An exposed strand edge poses a double chemical problem. Its backbone needs hydrogen-bond partners to replace water, while the greasy side chains beside it need a well-fitting cover. That was the site offered by our target, cyclic pyranopterin monophosphate synthase from Staphylococcus aureus.

The target sequence: MTEFTHINQQGHAKMVDVSDKQITKRTAVAHSSITVNKTIFKQISNNTNTKGNVLNTAQIAGIMAAKNTSTIIPMCHPLPLTGIDVHFSWDETNAPLYTLNIQTTVSTTGKTGVEMEALTAASATALTIYDMTKAVDKGMIIGETYLESKSGGKSGDFQRQSNQ

The starting minibinder, 67 residues long: MSFDRNLDGYFEATIELPDGRTVTVRLSTNVDPDDPRYRREREDFEEGLAFVFGPDAKLLSKEWRRR

Structure prediction before any mutation:
């Protein structure tokens, strides 16, 4: 049986019996995106941006954001992450505008889900791409950021349904 | 060597933290392991991961894979 310390209204520690919470593998998948013009698309694809490799830098920022979510989101506390995956794909169907889709997957083994870590990672990845390319175009639009799925929690899974 | 437009390749790194826990990180790449740029990209990722996880974390493994 594992007990955690809890602070009551008077600031005193209170031991809490946490044996009822199930330790499970918990995974969350989040989405974001950024739409860029052809110049930025070529810079990213050819790795010719003067600030460095845009996608590599953005992925490191996403990982850092996932790890540090508790410093950004006040009601989140640090979680022991076990996996972080950043995946990109280009949507070129609306040339001369190009959308880079960002999918982050975060996992932990524990009693708390990681949806905020995944969302924060996707957001920070998009912001870093904007920052590194904004000298070319300040008008880029970061698209919707949303939870795609989560699993392993006591309250059940979530899977975003495709909408028209 | 063709550029991987789908970004289907990734570096997978397994990192041991000071408390003994491990974290697996997957970072998308369009650089083939046979491409001369591969070593520089790997080194850049490793430096970034060391910054994020701190100097006492250990890189246990690294490999290029396709999704």
């Amino acid at each position: 049986m594992t007990e955690f310390t809890h602070i009551n209204q008077q600031g005193h520690a209170k031991m809490v019996d946490v044996s009822d919470k199930q330790i499970t593998k918990r995974t969350a998948v989040a989405h974001s995106s950024i739409t860029v013009n052809k110049t930025i698309f070529k810079q990213i694809s050819n790795n010719t941006n003067t600030k460095g490799n845009v996608l590599n830098t953005a992925q490191i920022a996403g990982i850092m954001a996932a790890k540090n979510t508790s410093t950004i989101i006040p009601m989140c506390h640090p979680l022991p992450l076990t996996g972080i995956d950043v995946h990109f794909s280009w949507d070129e169907t609306n040339a001369p505008l190009y959308t880079l889709n960002i999918q982050t997957t975060v996992s932990t083994t524990g009693k708390t889900g990681v949806e905020m870590e995944a969302l924060t990672a996707a957001s920070a990845t998009a912001l870093t791409i904007y920052d590194m390319t904004k000298a070319v175009d300040k008008g880029m639009i970061i698209g919707e950021t949303y939870l795609e799925s989560k699993s392993g929690g006591k309250s059940g899974d979530f899977q975003r349904q495709s909408n028209q | 060597m063709s550029f991987d437009r789908n970004l289907d390749g990734y570096f997978e790194a397994t990192i041991e933290l000071p408390d003994g826990r491990t974290v697996t990180v997957r970072l998308s790449t369009n650089v083939d392991p046979d491409d001369p740029r591969y070593r520089r990209e790997r080194e850049d990722f490793e430096e970034g991961l060391a910054f994020v996880f701190g100097p006492d974390a250990k890189l246990l493994s690294k490999e290029w894979r396709r999704r």

The binder's second strand ran along target residues T82 to V86, its helix lay against target N56 to K67, and its opening loop reached target S45, L55 and F88. All structures and outcomes here were computed predictions, judged at the interface rather than measured.

## Variant 1

With R26K, S28P and F51A introduced, predicted binding weakened greatly. Proline has no amide hydrogen to donate, and position 28 lost its hydrogen bonds to target V86. Position 26 also lost its strand pairing, alanine let go of target M64, and the binder shifted.

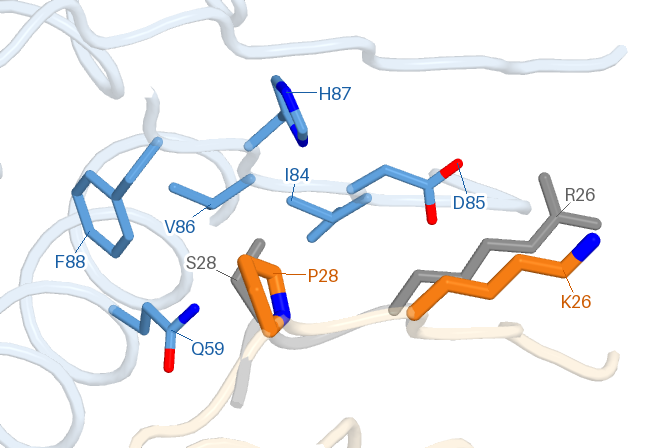
S28P and R26K near target Q59, D85 and V86, with old side chains gray, new ones orange and target residues blue. Only one of the repeated predictions is pictured each time, with dashes for its possible hydrogen bonds; the text follows the consensus of the predictions, so the two can differ.

## Variant 2

The N6Y, R21K, V23M and T24H variant probably engaged the target less strongly than the start, by prediction. Methionine settled against target L81, T82 and I84, but the binder lost contact with target P80 at position 21 and target I63 at V25.

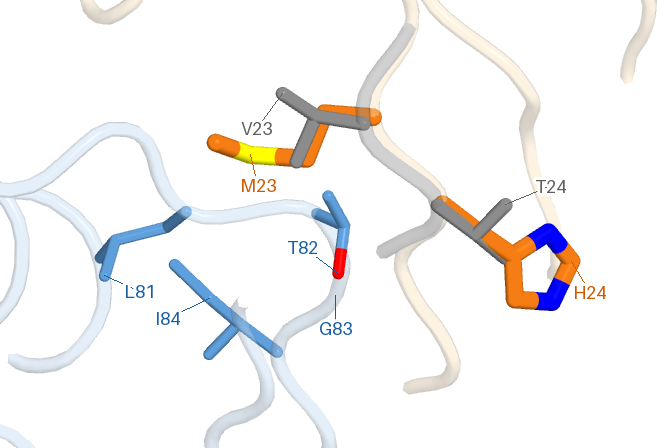
V23M and T24H beside target L81 through I84.

## Variant 3

As for F3Y, R5P, L7F and R26K, predicted binding improved, making this the best design so far. F7 kept leucine's contacts with target L55 and F88, and added target W90 and a backbone hydrogen bond to target H87. The larger ring may have suited this aromatic patch, though it was not tested alone.

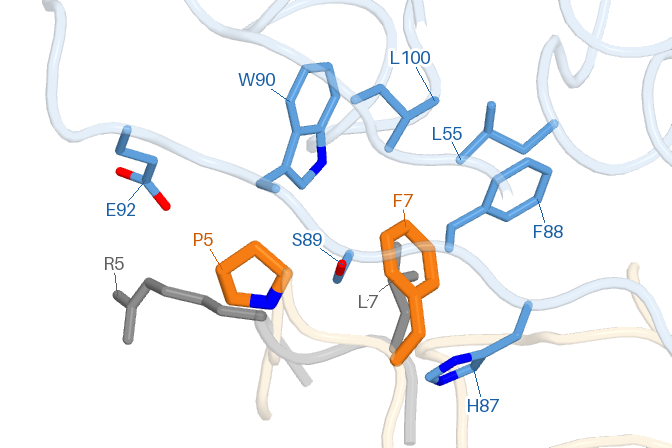
L7F and R5P among target L55, H87, F88 and W90.

## Variant 4

The Y3F, F7L, T24I and K26R variant was dropped, as it was predicted to bind worse. Leucine at position 7 still touched target F88 and W90 but lost target L55 and the bond to target H87. The ring at position 3 moved from target S45 to target H87 and S89.

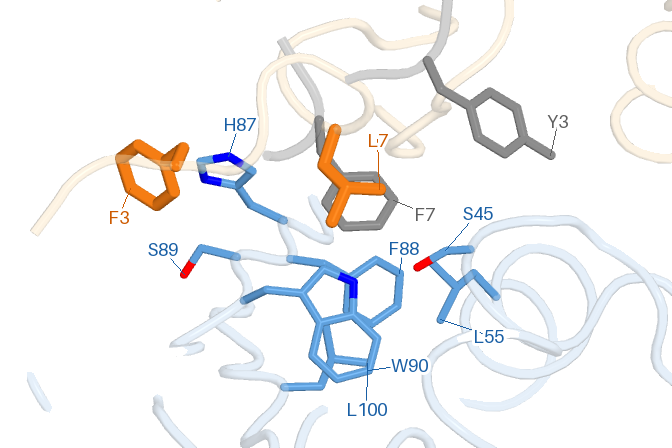
F7L and Y3F with target S45, L55, F88 and W90.

## Variant 5

When T24I, E41A and E43R went in, modelled binding fell sharply. I24 preserved the strand pairing, but alanine could not make glutamate's hydrogen bond to target N56. The binder's Y3 and F7 also lost contacts, suggesting a wider disturbance.

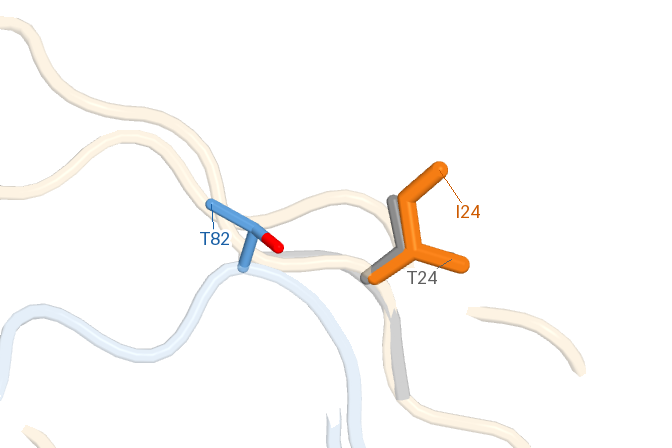
T24I beside target T82.

## Variant 6

The Y3F, P5R, V23P and K26R variant was predicted to engage far less strongly than the best design so far. R26 gained a salt bridge to target D85, but the binder moved, and F7 and S28 each gave up a hydrogen bond.

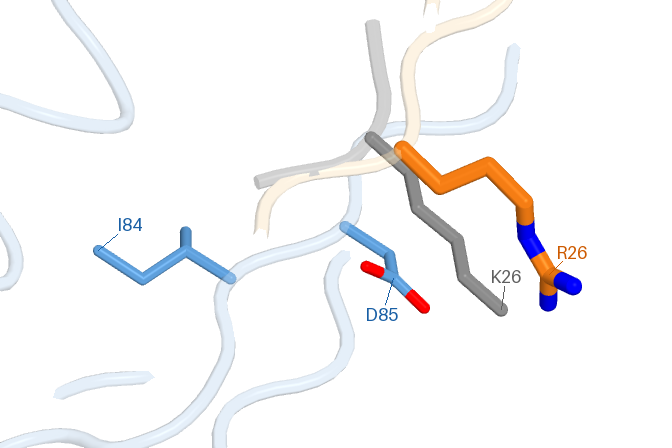
K26R beside target I84 and D85.

## Variant 7

With A13L, L27P and E41A, computed binding suffered badly. Leucine 27 had rested on target Q59 and I63, whereas proline only grazed target Q59 and V86. Position 41 lost its bond to target N56, and F7 left target L55 and F88.

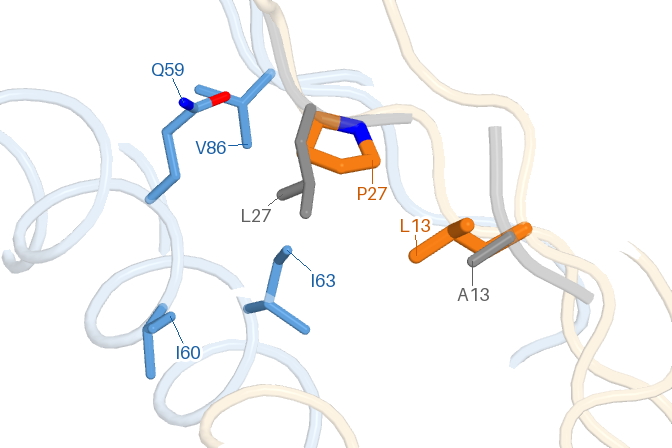
L27P and A13L with target Q59, I60, I63 and V86.

## Variant 8

The P5L, V25F, S28L and F45Q variant was discarded, with far worse predicted binding. It could not be placed reliably, so its contacts were unknown. V25 had touched target I63 and S28 had bonded to target Q59 and V86, so bulkier residues may have crowded that seam.

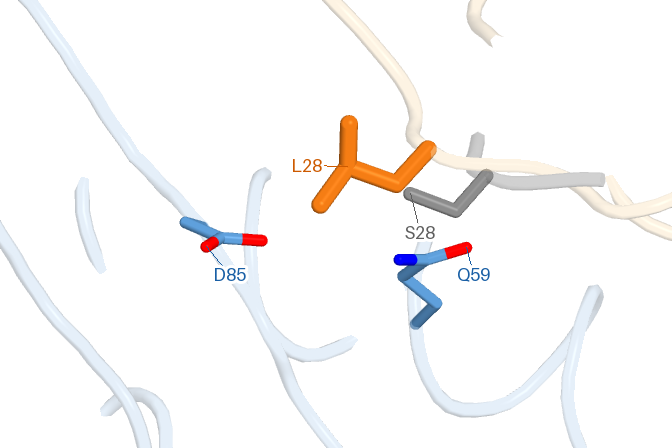
S28L near target Q59 and D85, with the old binder laid onto the new pose.

## Variant 9

Introducing Y3N, T24V and R67S greatly weakened predicted binding. R67 had formed a salt bridge with target D85, bonded to the backbone of target V86 and leaned on target H87. Short, neutral serine did none of this, and N3 only brushed target S45 and N47.

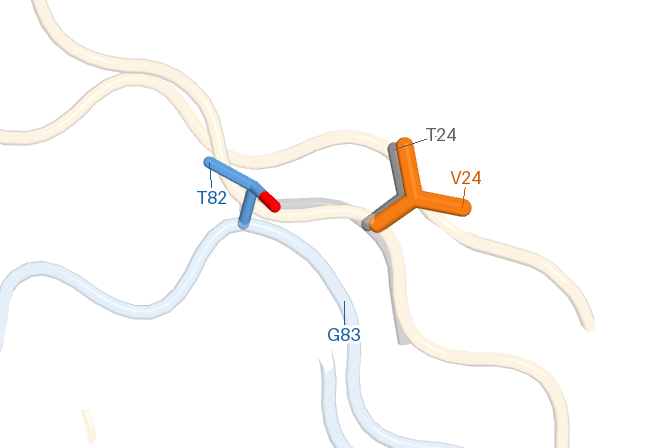
T24V beside target T82 and G83.

## Variant 10

The Y3F, R21S and K26R variant engaged less strongly in the prediction than the best design so far. Positions 3 and 21 lost target S45 and P80, respectively. R26 again formed a salt bridge with target D85, apparently too little to compensate.

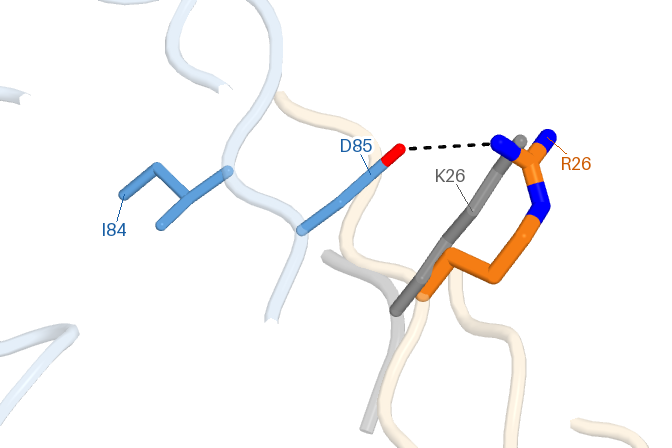
K26R with target I84 and D85.

## Variant 11

Turning to D8S, T24I, L27P and K62I, predicted binding improved, and all four were carried forward. I24 kept the strand pairing, while P27 held target Q59 but lost target I63. The unchanged Y3 gained target F41, W90 and E92, which may explain the benefit. T24I and L27P had both appeared in losing variants, so the accompanying mutations seemed to matter.

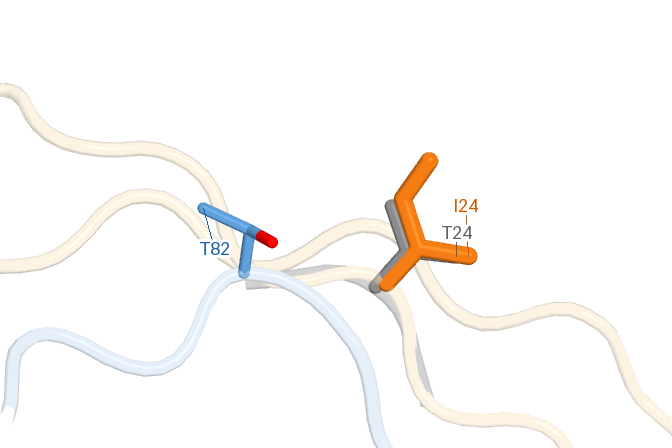
T24I next to target T82.

## Variant 12

The M1S, Y3W, F7G and E41F variant was set aside, predicted to bind far worse and lacking a dependable placement. Glycine removed the ring that had covered target L55, F88 and W90, a plausible cost. The side chains that had hydrogen-bonded to target E92 and N53, Y3 and E41, were also replaced.

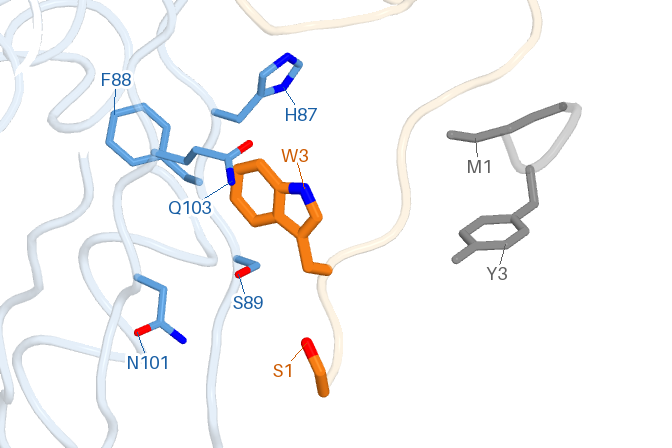
Y3W and M1S near target H87, F88 and S89, with the old binder laid onto the new pose.

## Variant 13

Once P27H, N30S and E41I were introduced, expected binding dropped steeply, and no trustworthy arrangement emerged. Histidine may have fitted poorly where proline had met target Q59, and isoleucine's side chain could not reproduce the hydrogen bond to target N53.

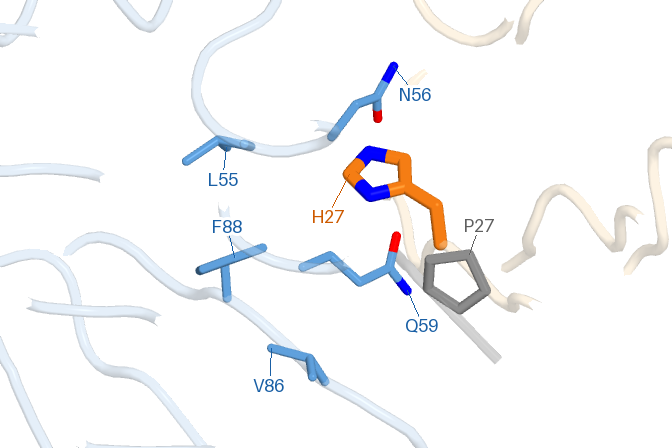
P27H among target L55, N56, Q59 and V86.

## Variant 14

The G48V, F51M and R67K variant was predicted to engage far less strongly than the best design so far, with its position unresolved. Valine may have needed more room than glycine beside target I60. Lysine kept the charge that had paired with target D85, but lacked arginine's broad hydrogen-bonding head.

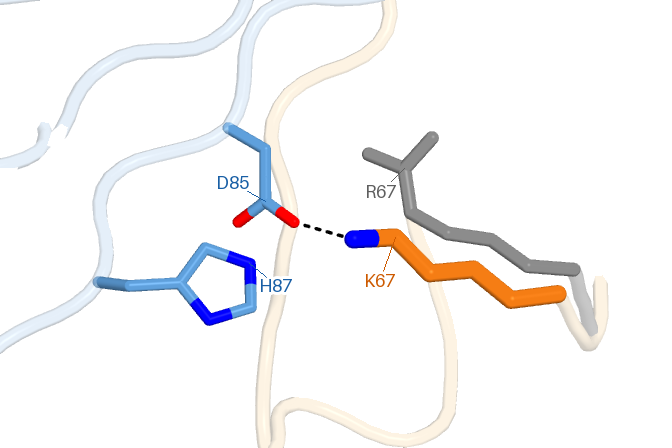
R67K near target D85 and H87, with the old binder laid onto the new pose.

## Variant 15

In the case of Y3W, P5K, F7A and L49Y, modelled binding suffered heavily, and the complex was too uncertain to read. As in variant 12, position 3 grew while position 7 lost its ring, so those effects could not be separated. Tyrosine also added bulk where L49 had met target I60.

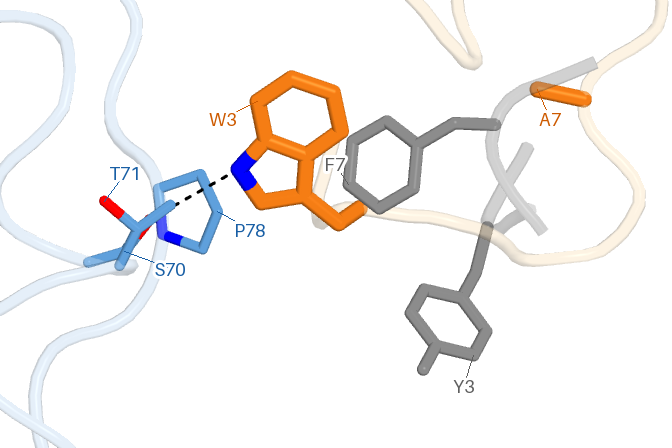
Y3W and F7A near target S70, T71 and P78, with the old binder laid onto the new pose.

## Variant 16

The Y3F, P27I and I62M variant brought no real gain or loss in predicted binding, and was not kept. F3 lost the hydrogen bond to target E92 but stayed on target F41, S45 and W90, suggesting that the ring mattered more than the hydroxyl here. I27 met target Q59 as proline had.

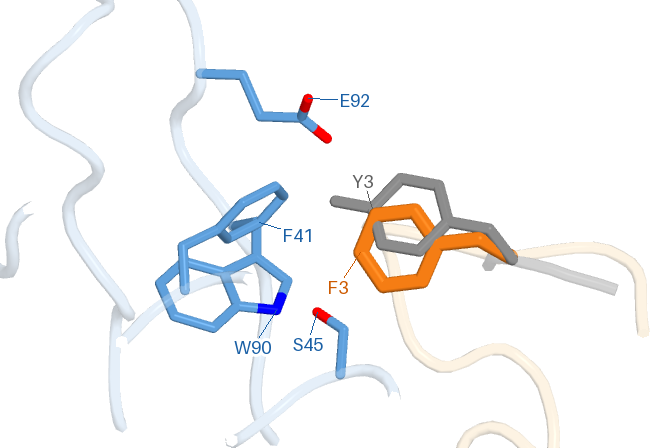
Y3F among target F41, S45, W90 and E92.

## Variant 17

With L17E, D32T and F51R added, predicted binding improved slightly, and the mutations were kept. Position 17, previously without a steady partner, formed a salt bridge with target K67, a plausible source of the gain. R51 gave up only a glancing contact with target M64, and T32 stayed off the interface.

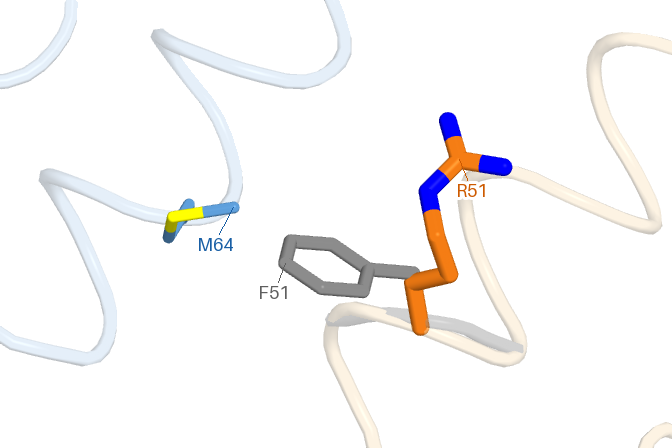
F51R near target M64.

## The resulting design

Variant 17 was the best overall, with a confidently modelled interface and far better predicted binding than the start. It combined the mutations of variants 3, 11 and 17.

Its sequence: MSYDPNFSGYFEATIEEPDGRTVIVKPSTNVTPDDPRYRREREDFEEGLARVFGPDAKLLSIEWRRR

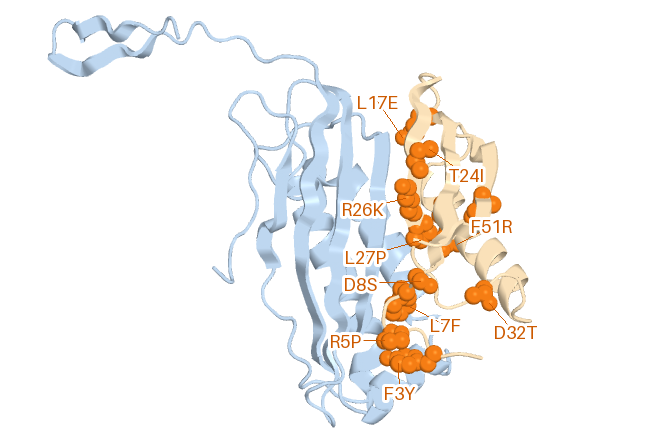
The final complex, with the target pale blue, the binder pale orange and side chains that differ from the start as orange spheres.

So what did this target want? The predictions favored a binder strand paired through positions 24, 26 and 28 with target T82, I84 and V86, with small residues such as valine at 25 and serine at 28. They favored aromatic rings on either side of target W90: phenylalanine at 7, and tyrosine or, in one setting, phenylalanine at 3. The binder's hydrophobic F45, L49, V52 and F53 covered the target helix, with polar E41 nearby. Around this core, they favored arginine at 67 for target D85, arginine at 21 by target P80 and, tentatively, glutamate at 17 for target K67.

They disfavored variants that stripped the ring from 7, put proline or leucine at 28, made 41 nonpolar, added bulk at 48 or 49, or replaced either of those arginines. Since mutations always came in groups, each of these warnings remained an inference.